User: The target is a family I36 peptidase inhibitor from Amycolatopsis: MFVMLLGTASLVAAPSTANADASCPYLRLCIWDGFNYNGAKEYLFECKLINIGEFGWSDRTKSFKNNQSPGTVATFFNWDGQKWVYLDRSVAPGFIPVVNFPIRTTDAIQVC

The starting nanobody is: QVQLVESGGGLVRTGGSLRLSCAASGSTFSIISTKWYRQAPGLQREWIATIFSDGDTYYASSVEGRFTGSRENEETVYLYLNNLEPEDTAVYYCEVRIRGAKNSYWGQGTQVTVSS

Folding the sequences together gives this model.
Amino acid sequence: MFVMLLGTASLVAAPSTANADASCPYLRLCIWDGFNYNGAKEYLFECKLINIGEFGWSDRTKSFKNNQSPGTVATFFNWDGQKWVYLDRSVAPGFIPVVNFPIRTTDAIQVC
Amino acid sequence: QVQLVESGGGLVRTGGSLRLSCAASGSTFSIISTKWYRQAPGLQREWIATIFSDGDTYYASSVEGRFTGSRENEETVYLYLNNLEPEDTAVYYCEVRIRGAKNSYWGQGTQVTVSS
Repeated sequence: MFVMLLGTASLVAAPSTANADASCPYLRLCIWDGFNYNGAKEYLFECKLINIGEFGWSDRTKSFKNNQSPGTVATFFNWDGQKWVYLDRSVAPGFIPVVNFPIRTTDAIQVC
Repeated sequence: QVQLVESGGGLVRTGGSLRLSCAASGSTFSIISTKWYRQAPGLQREWIATIFSDGDTYYASSVEGRFTGSRENEETVYLYLNNLEPEDTAVYYCEVRIRGAKNSYWGQGTQVTVSS
């Protein structure tokens, strides 16, 4: 999941590895398990409800970038043991380096 | 696999206090969060508290200021219920989310009954 920089700018220092890759390609919804786009990252792009708990991402979202086409809405849900409970939504472009509490509990995302 | 056991429920008078416990056991695991819910007969399950492994805690407005969650250790979380009211009568459940696991784990619940 790491995107090593194009920084074959060798002189530059091979950048030492960044702790995190903060980029999010256009037409993606990206989620991180650290604040400020740090930590592990996952890309979401299929326009459907995606149960991120199936990838082990329940309760892990701490920042996100909704970099889908402008106006595209991502909707966040928690599973309460019986049903999906709406948490919040993001209208692209939406870059949130520190999510509010409800989003930290996300178990599924309707990506668009 | 992880097993959860809630305990600490019981019958108390209005204004009383209880301490609920959520104890996890089983294989090696890394808990991300422990959540508390309650459900009265005939009602939907209500979220009441979340205790994250990083120490942050959050509460539903109906219990904020009266209930306090704390993590005792990797396996055990407490929920302190203070100034209990009859409306707090319910079965209380805990749920844990484990890093990397596809499923969450739930306890069977502990009954809290608050009398006048």

Where do they meet?

Expert: Every structure and outcome here is a computed prediction, with no binding measurements behind it. Numbering is sequential along each chain, not by an antibody scheme.

The binder's CDR1 and CDR3 loops meet an acidic patch around target Asp59. CDR2 faces target Phe101 and the basic residues Lys62 and Arg104, while the framework touches the target loop from Asp80 to Lys83.

User: Claim: the binder's Phe52Trp mutant is predicted to bind better than the start. Agree or disagree?

Expert: Disagree; it is predicted to bind worse. In CDR2, Phe52 rests against target Phe101 and Arg104. Tryptophan yields no reliable pose, perhaps because its larger ring fits poorly. The start remains the parent sequence, which changes only when a mutant improves on it.

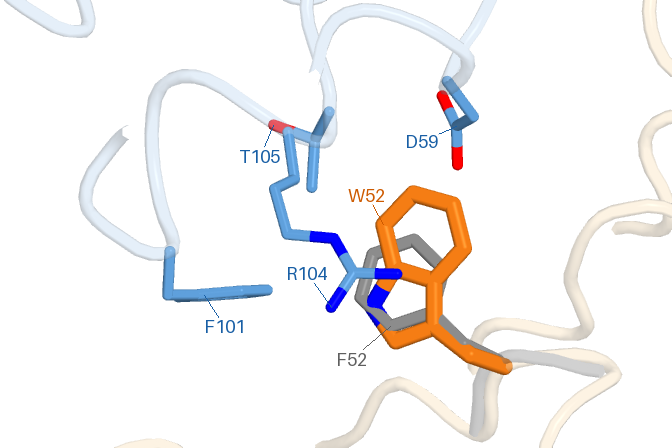
Phe52Trp is overlaid on the parent pose near target Phe101 and Arg104, with the old side chain gray, the new one orange and target residues blue. In every panel, a dashed line is a polar contact in that particular model; the text counts only contacts that most of the models share.

User: Is Arg97Lys, in CDR3, predicted to be the better binder?

Expert: Yes, predicted better, and it becomes the parent sequence. Both side chains lie against target Ser58 and Asp59 and form salt bridges with Asp59 and Asp107. A positive charge suits this acidic patch, but the unchanged contacts do not explain lysine's advantage.

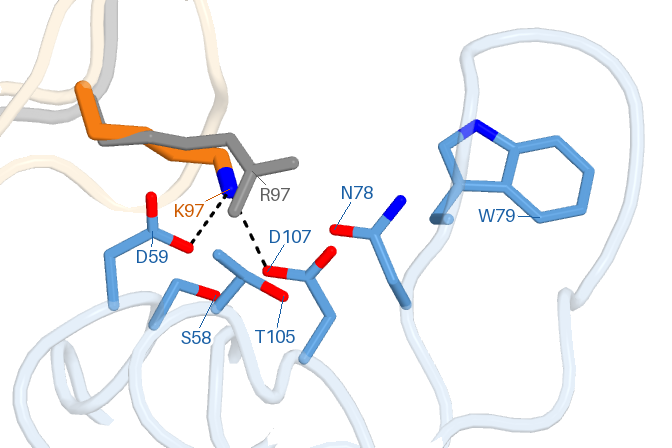
Arg97Lys is shown with target Ser58, Asp59 and Asp107.

User: Is predicted binding preserved, improved or reduced following Ile32Val?

Expert: Preserved. Either CDR1 residue touches target Asp59 and Arg60, so isoleucine's extra carbon seems to add little. The parent sequence keeps Ile32.

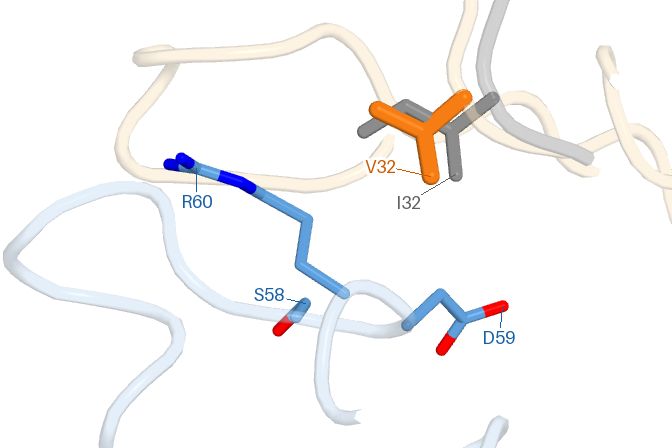
Ile32Val is shown with target Asp59 and Arg60.

User: Is Lys102Leu deleterious to binding?

Expert: Yes, it is predicted to be strongly deleterious. Lys102 in CDR3 lies against target Glu54, whereas the mutant cannot be placed with confidence. A hydrophobic side chain may be ill suited to this polar spot.

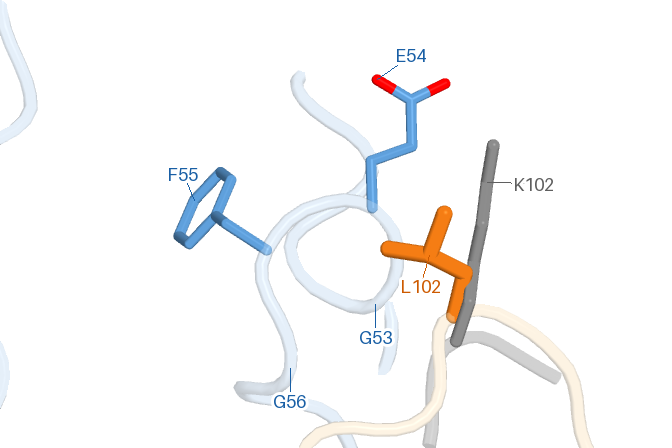
Lys102Leu is shown with target Gly53, Glu54 and Phe55.

User: Is binding better after Tyr58Leu, or not?

Expert: Not better; it is predicted to be far worse. Tyr58 in CDR2 contacts target Phe101, and leucine leaves the pose uncertain. Hydrophobicity alone may not substitute for a broad aromatic ring.

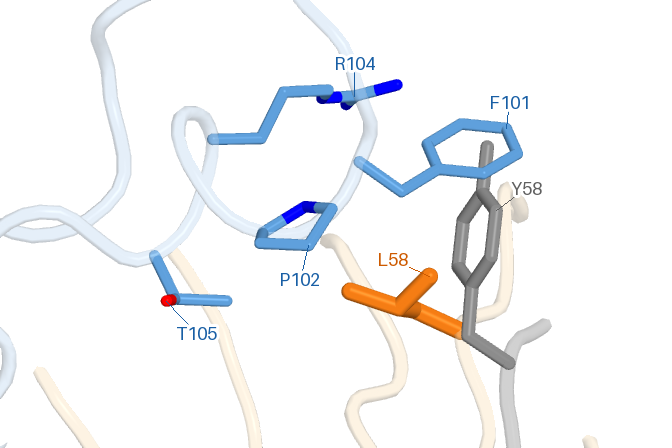
Tyr58Leu is shown with target Phe101 and Arg104.

User: Claim: Tyr58Asp with Arg99Ser binds better than the parent sequence. Agree or disagree?

Expert: Disagree; predicted binding is much worse, with no dependable pose. One replacement removes the ring beside target Phe101. The other removes CDR3's salt bridge to target Asp33, along with a possible repulsion from target Arg60. Their effects cannot be separated here.

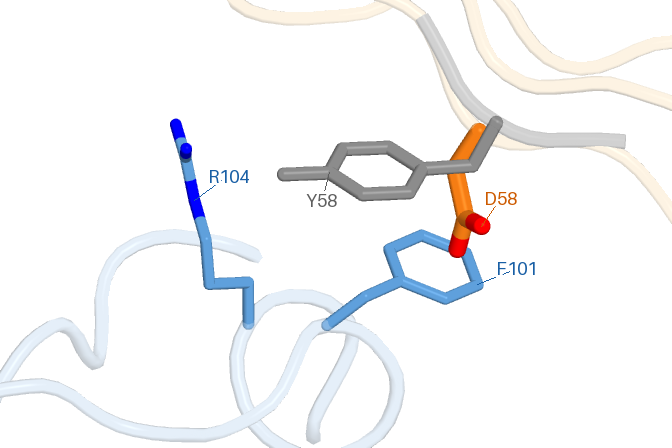
Tyr58Asp is overlaid on the parent pose near target Phe101 and Arg104.

User: Is Lys97Gln predicted to be the better binder?

Expert: No, predicted far worse, and its placement is unresolved. Glutamine is polar but neutral, so it cannot reproduce lysine's salt bridges to target Asp59 and Asp107. Since arginine also makes them, positive charge probably matters here.

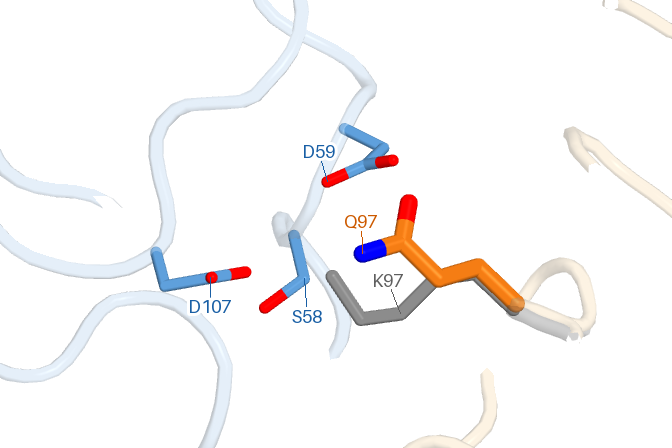
Lys97Gln is overlaid on the parent pose near target Ser58, Asp59 and Asp107.

User: Is binding preserved, improved or reduced following Phe52Tyr?

Expert: Greatly reduced in the prediction, with no trustworthy pose. Tyrosine adds only a hydroxyl to the ring that meets target Phe101 and Arg104. That group may lack room or a hydrogen-bond partner.

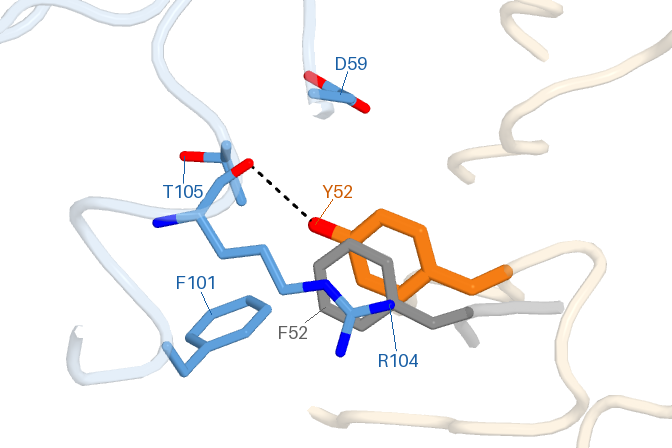
Phe52Tyr is shown with target Phe101, Arg104 and Thr105.

User: Is Phe52Val deleterious?

Expert: Yes, it is predicted to be severely so, and no clear binding arrangement emerges. Valine is nonpolar but probably too short to reach both target Phe101 and Arg104 as phenylalanine does.

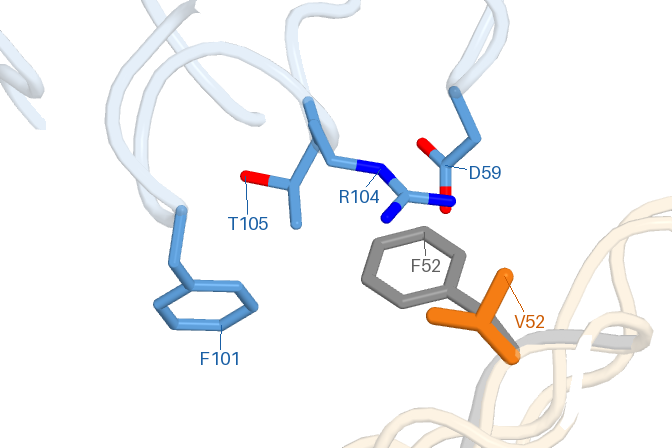
Phe52Val is overlaid on the parent pose near target Phe101 and Arg104.

User: Is binding better after Arg99Tyr, or not?

Expert: Not better; it is predicted to be about the same. Arginine pairs with target Asp33 but sits near the like charge of target Arg60. Tyrosine gives up the salt bridge and rests against Arg60, so the loss and gain may cancel. The parent sequence keeps Arg99.

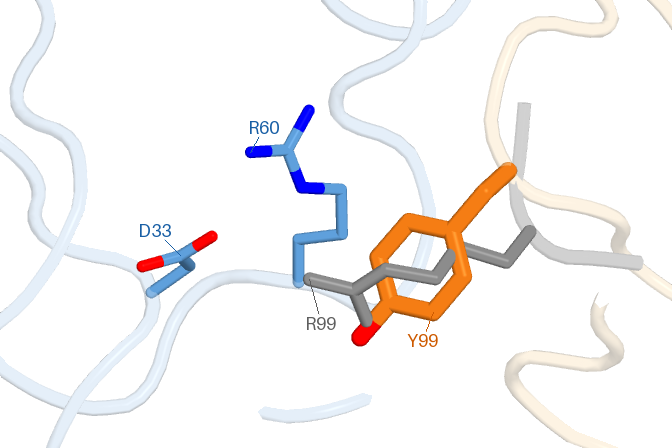
Arg99Tyr is shown with target Asp33 and Arg60.

User: Claim: Phe52Asp is a better binder than the parent sequence. Agree or disagree?

Expert: Disagree; it is predicted to bind far worse, without a reliable pose. Aspartate could in principle pair with target Arg104, but a small charged group is probably a poor substitute for a ring against target Phe101.

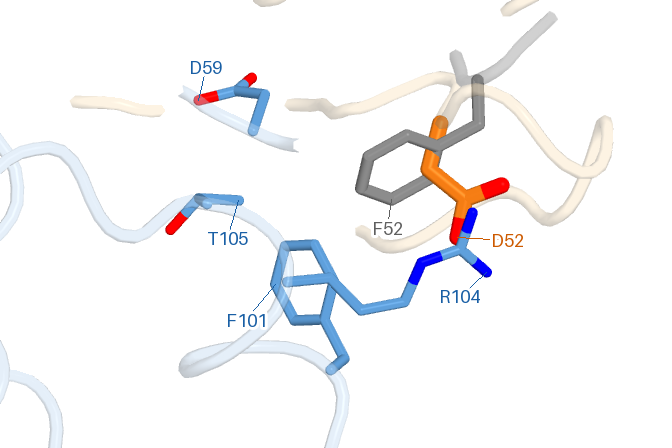
Phe52Asp is overlaid on the parent pose near target Phe101 and Arg104.

User: Is the mutant combining Asp54Glu and Gly100Ala predicted to be the better binder?

Expert: Yes, predicted better, and both replacements join the parent sequence. Glu54 in CDR2 keeps aspartate's salt bridges to target Lys62 and Arg104. Position 100 in CDR3 has no consistent target contact either way, and a backbone hydrogen bond from binder Arg45 to target Gln82 disappears. Glutamate's reach might ease the pairing, or alanine might stiffen the loop, but neither can be credited alone.

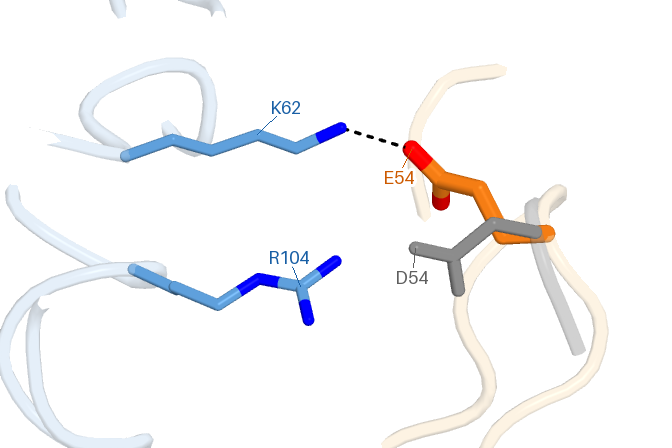
Asp54Glu is shown with target Lys62 and Arg104.

User: On this parent sequence, is binding preserved, improved or reduced following Tyr58Leu?

Expert: Again, predicted binding is sharply reduced. The tyrosine ring against target Phe101 is gone and the pose is uncertain, so the two new replacements do not appear to compensate.

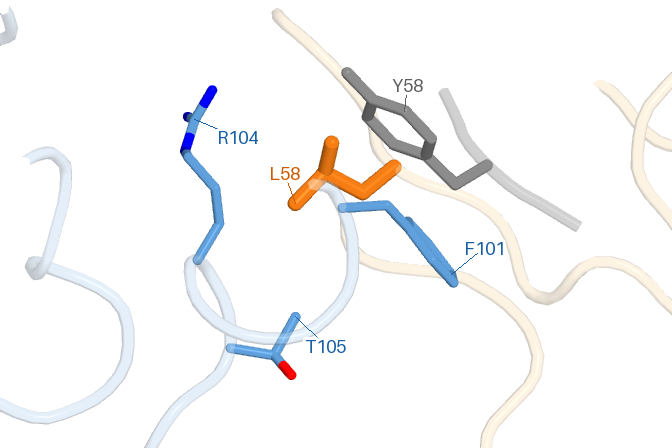
Tyr58Leu is shown with target Phe101, Arg104 and Thr105.

User: Is Lys35Asn together with Tyr58Ile deleterious?

Expert: Yes, predicted to be highly deleterious. Lys35 in CDR1 forms a salt bridge with target Asp59, hydrogen-bonds to Asn78 and touches Thr105; asparagine offers only a hydrogen bond to Asp59. Ile58 still meets target Phe101, but binder Thr50 and Phe52 lose contact with it, and binder Gln39 loses its hydrogen bond to target Gln82.

New contacts, from binder Arg99 to target Arg60 and from binder Asn103 to target Gly53 and Ser58, do not make up the difference. Either replacement, or both, could be responsible.

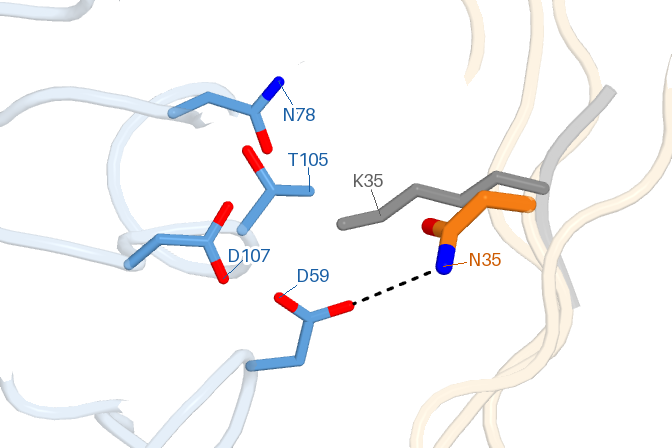
Lys35Asn is shown with target Asp59, Asn78 and Thr105.

User: Is binding better after Glu54Leu, or not?

Expert: Not better; it is computed to be far worse, with no settled placement. Leucine cannot form salt bridges with target Lys62 and Arg104, which likely leaves that basic pair short of a partner.

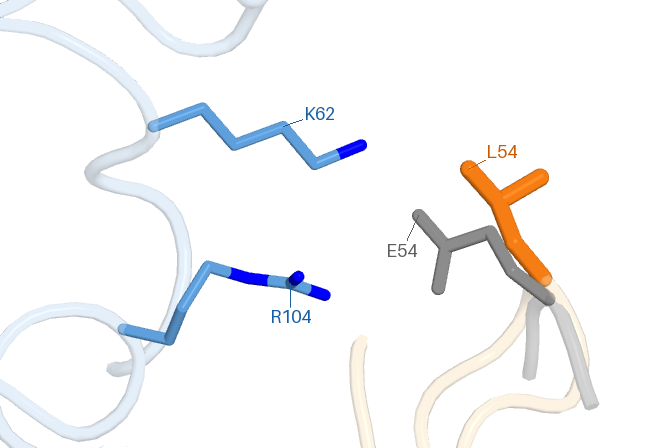
Glu54Leu is shown with target Lys62 and Arg104.

User: Claim: Lys102Asn binds better than the parent sequence. Agree or disagree?

Expert: Agree, it is predicted to bind better and is carried forward. In the parent sequence, Lys102 only grazes target Gly53 and Glu54. Asn102 forms backbone-to-backbone hydrogen bonds with both, and binder Asn103 gains contact with target Gly56. Because these bonds use the main chain, asparagine may help by favoring a loop shape that lysine and leucine do not.

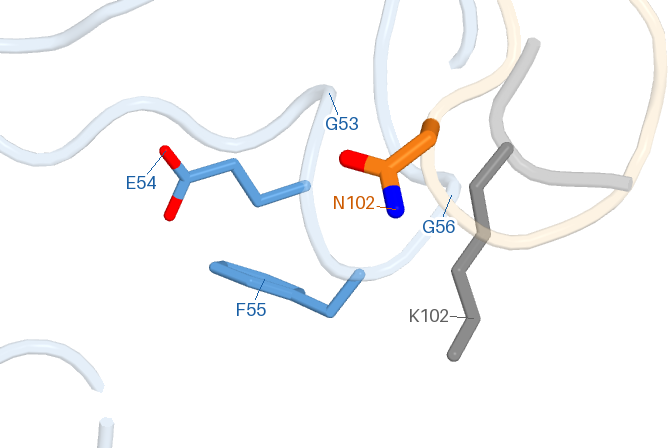
Lys102Asn is shown with target Gly53, Glu54 and Gly56.

User: Is Glu54Ile predicted to be the better binder?

Expert: No, predicted much worse, and no convincing pose emerges. Like leucine, isoleucine removes the charge facing target Lys62 and Arg104, supporting the inference that an acid belongs here.

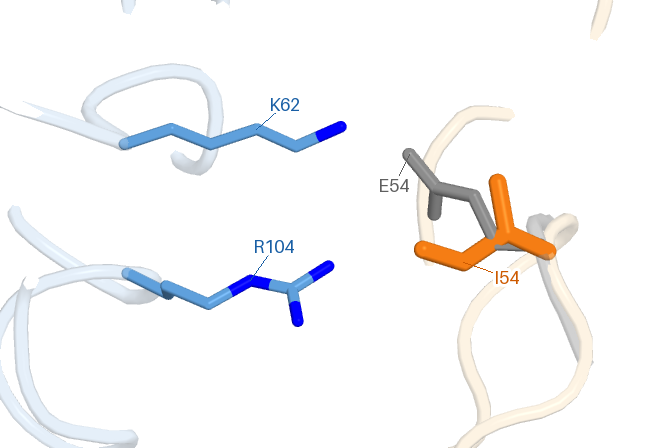
Glu54Ile is overlaid on the parent pose near target Lys62 and Arg104.

User: Is binding preserved, improved or reduced following Tyr58Ile alone?

Expert: Predicted binding is heavily reduced. Without tyrosine's ring against target Phe101, the pose is again unreliable. On this parent sequence, isoleucine is harmful even with binder Lys35 intact.

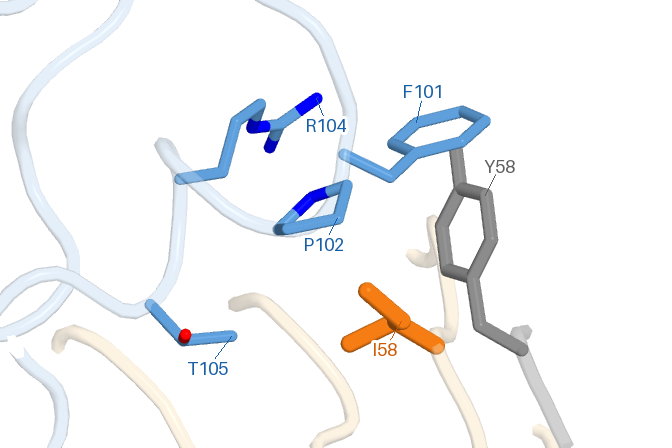
Tyr58Ile is shown with target Phe101, Pro102 and Arg104.

User: Which design comes out best overall?

Expert: The one carrying Asp54Glu, Arg97Lys, Gly100Ala and Lys102Asn. It is predicted to bind far better than the start, with a confidently modelled interface.

Its sequence is: QVQLVESGGGLVRTGGSLRLSCAASGSTFSIISTKWYRQAPGLQREWIATIFSEGDTYYASSVEGRFTGSRENEETVYLYLNNLEPEDTAVYYCEVKIRAANNSYWGQGTQVTVSS

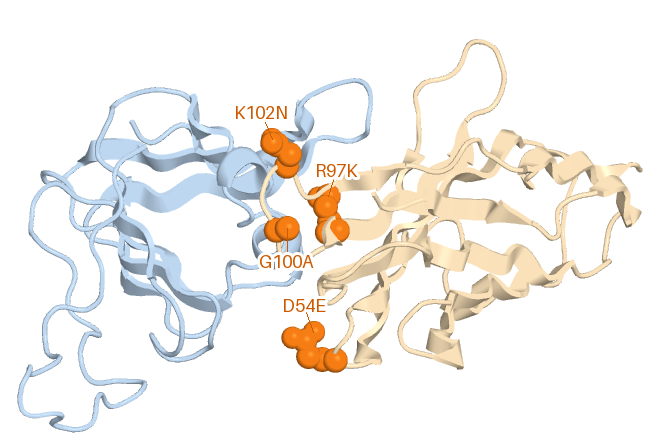
The final complex shows the target in pale blue and the binder in pale orange, with side chains that differ from the start as orange spheres.

User: What does this target want from a binder?

Expert: The predictions favor aromatic packing flanked by matched charges. Binder Phe52 and Tyr58 should cover target Phe101. Position 54 should be acidic to meet target Lys62 and Arg104, with Glu54 and Ala100 favored as a pair. Position 97 should be positive, preferably lysine, to meet target Asp59 and Asp107. Binder Lys35 also pairs with Asp59, though its contribution is not isolated. At 102, asparagine is favored, with backbone bonds to target Gly53 and Glu54.

Binder positions 32 and 99 tolerate valine and tyrosine, respectively. The predictions argue against larger, smaller or more polar residues at 52, aliphatic residues at 54 or 58, neutral glutamine at 97 and leucine at 102.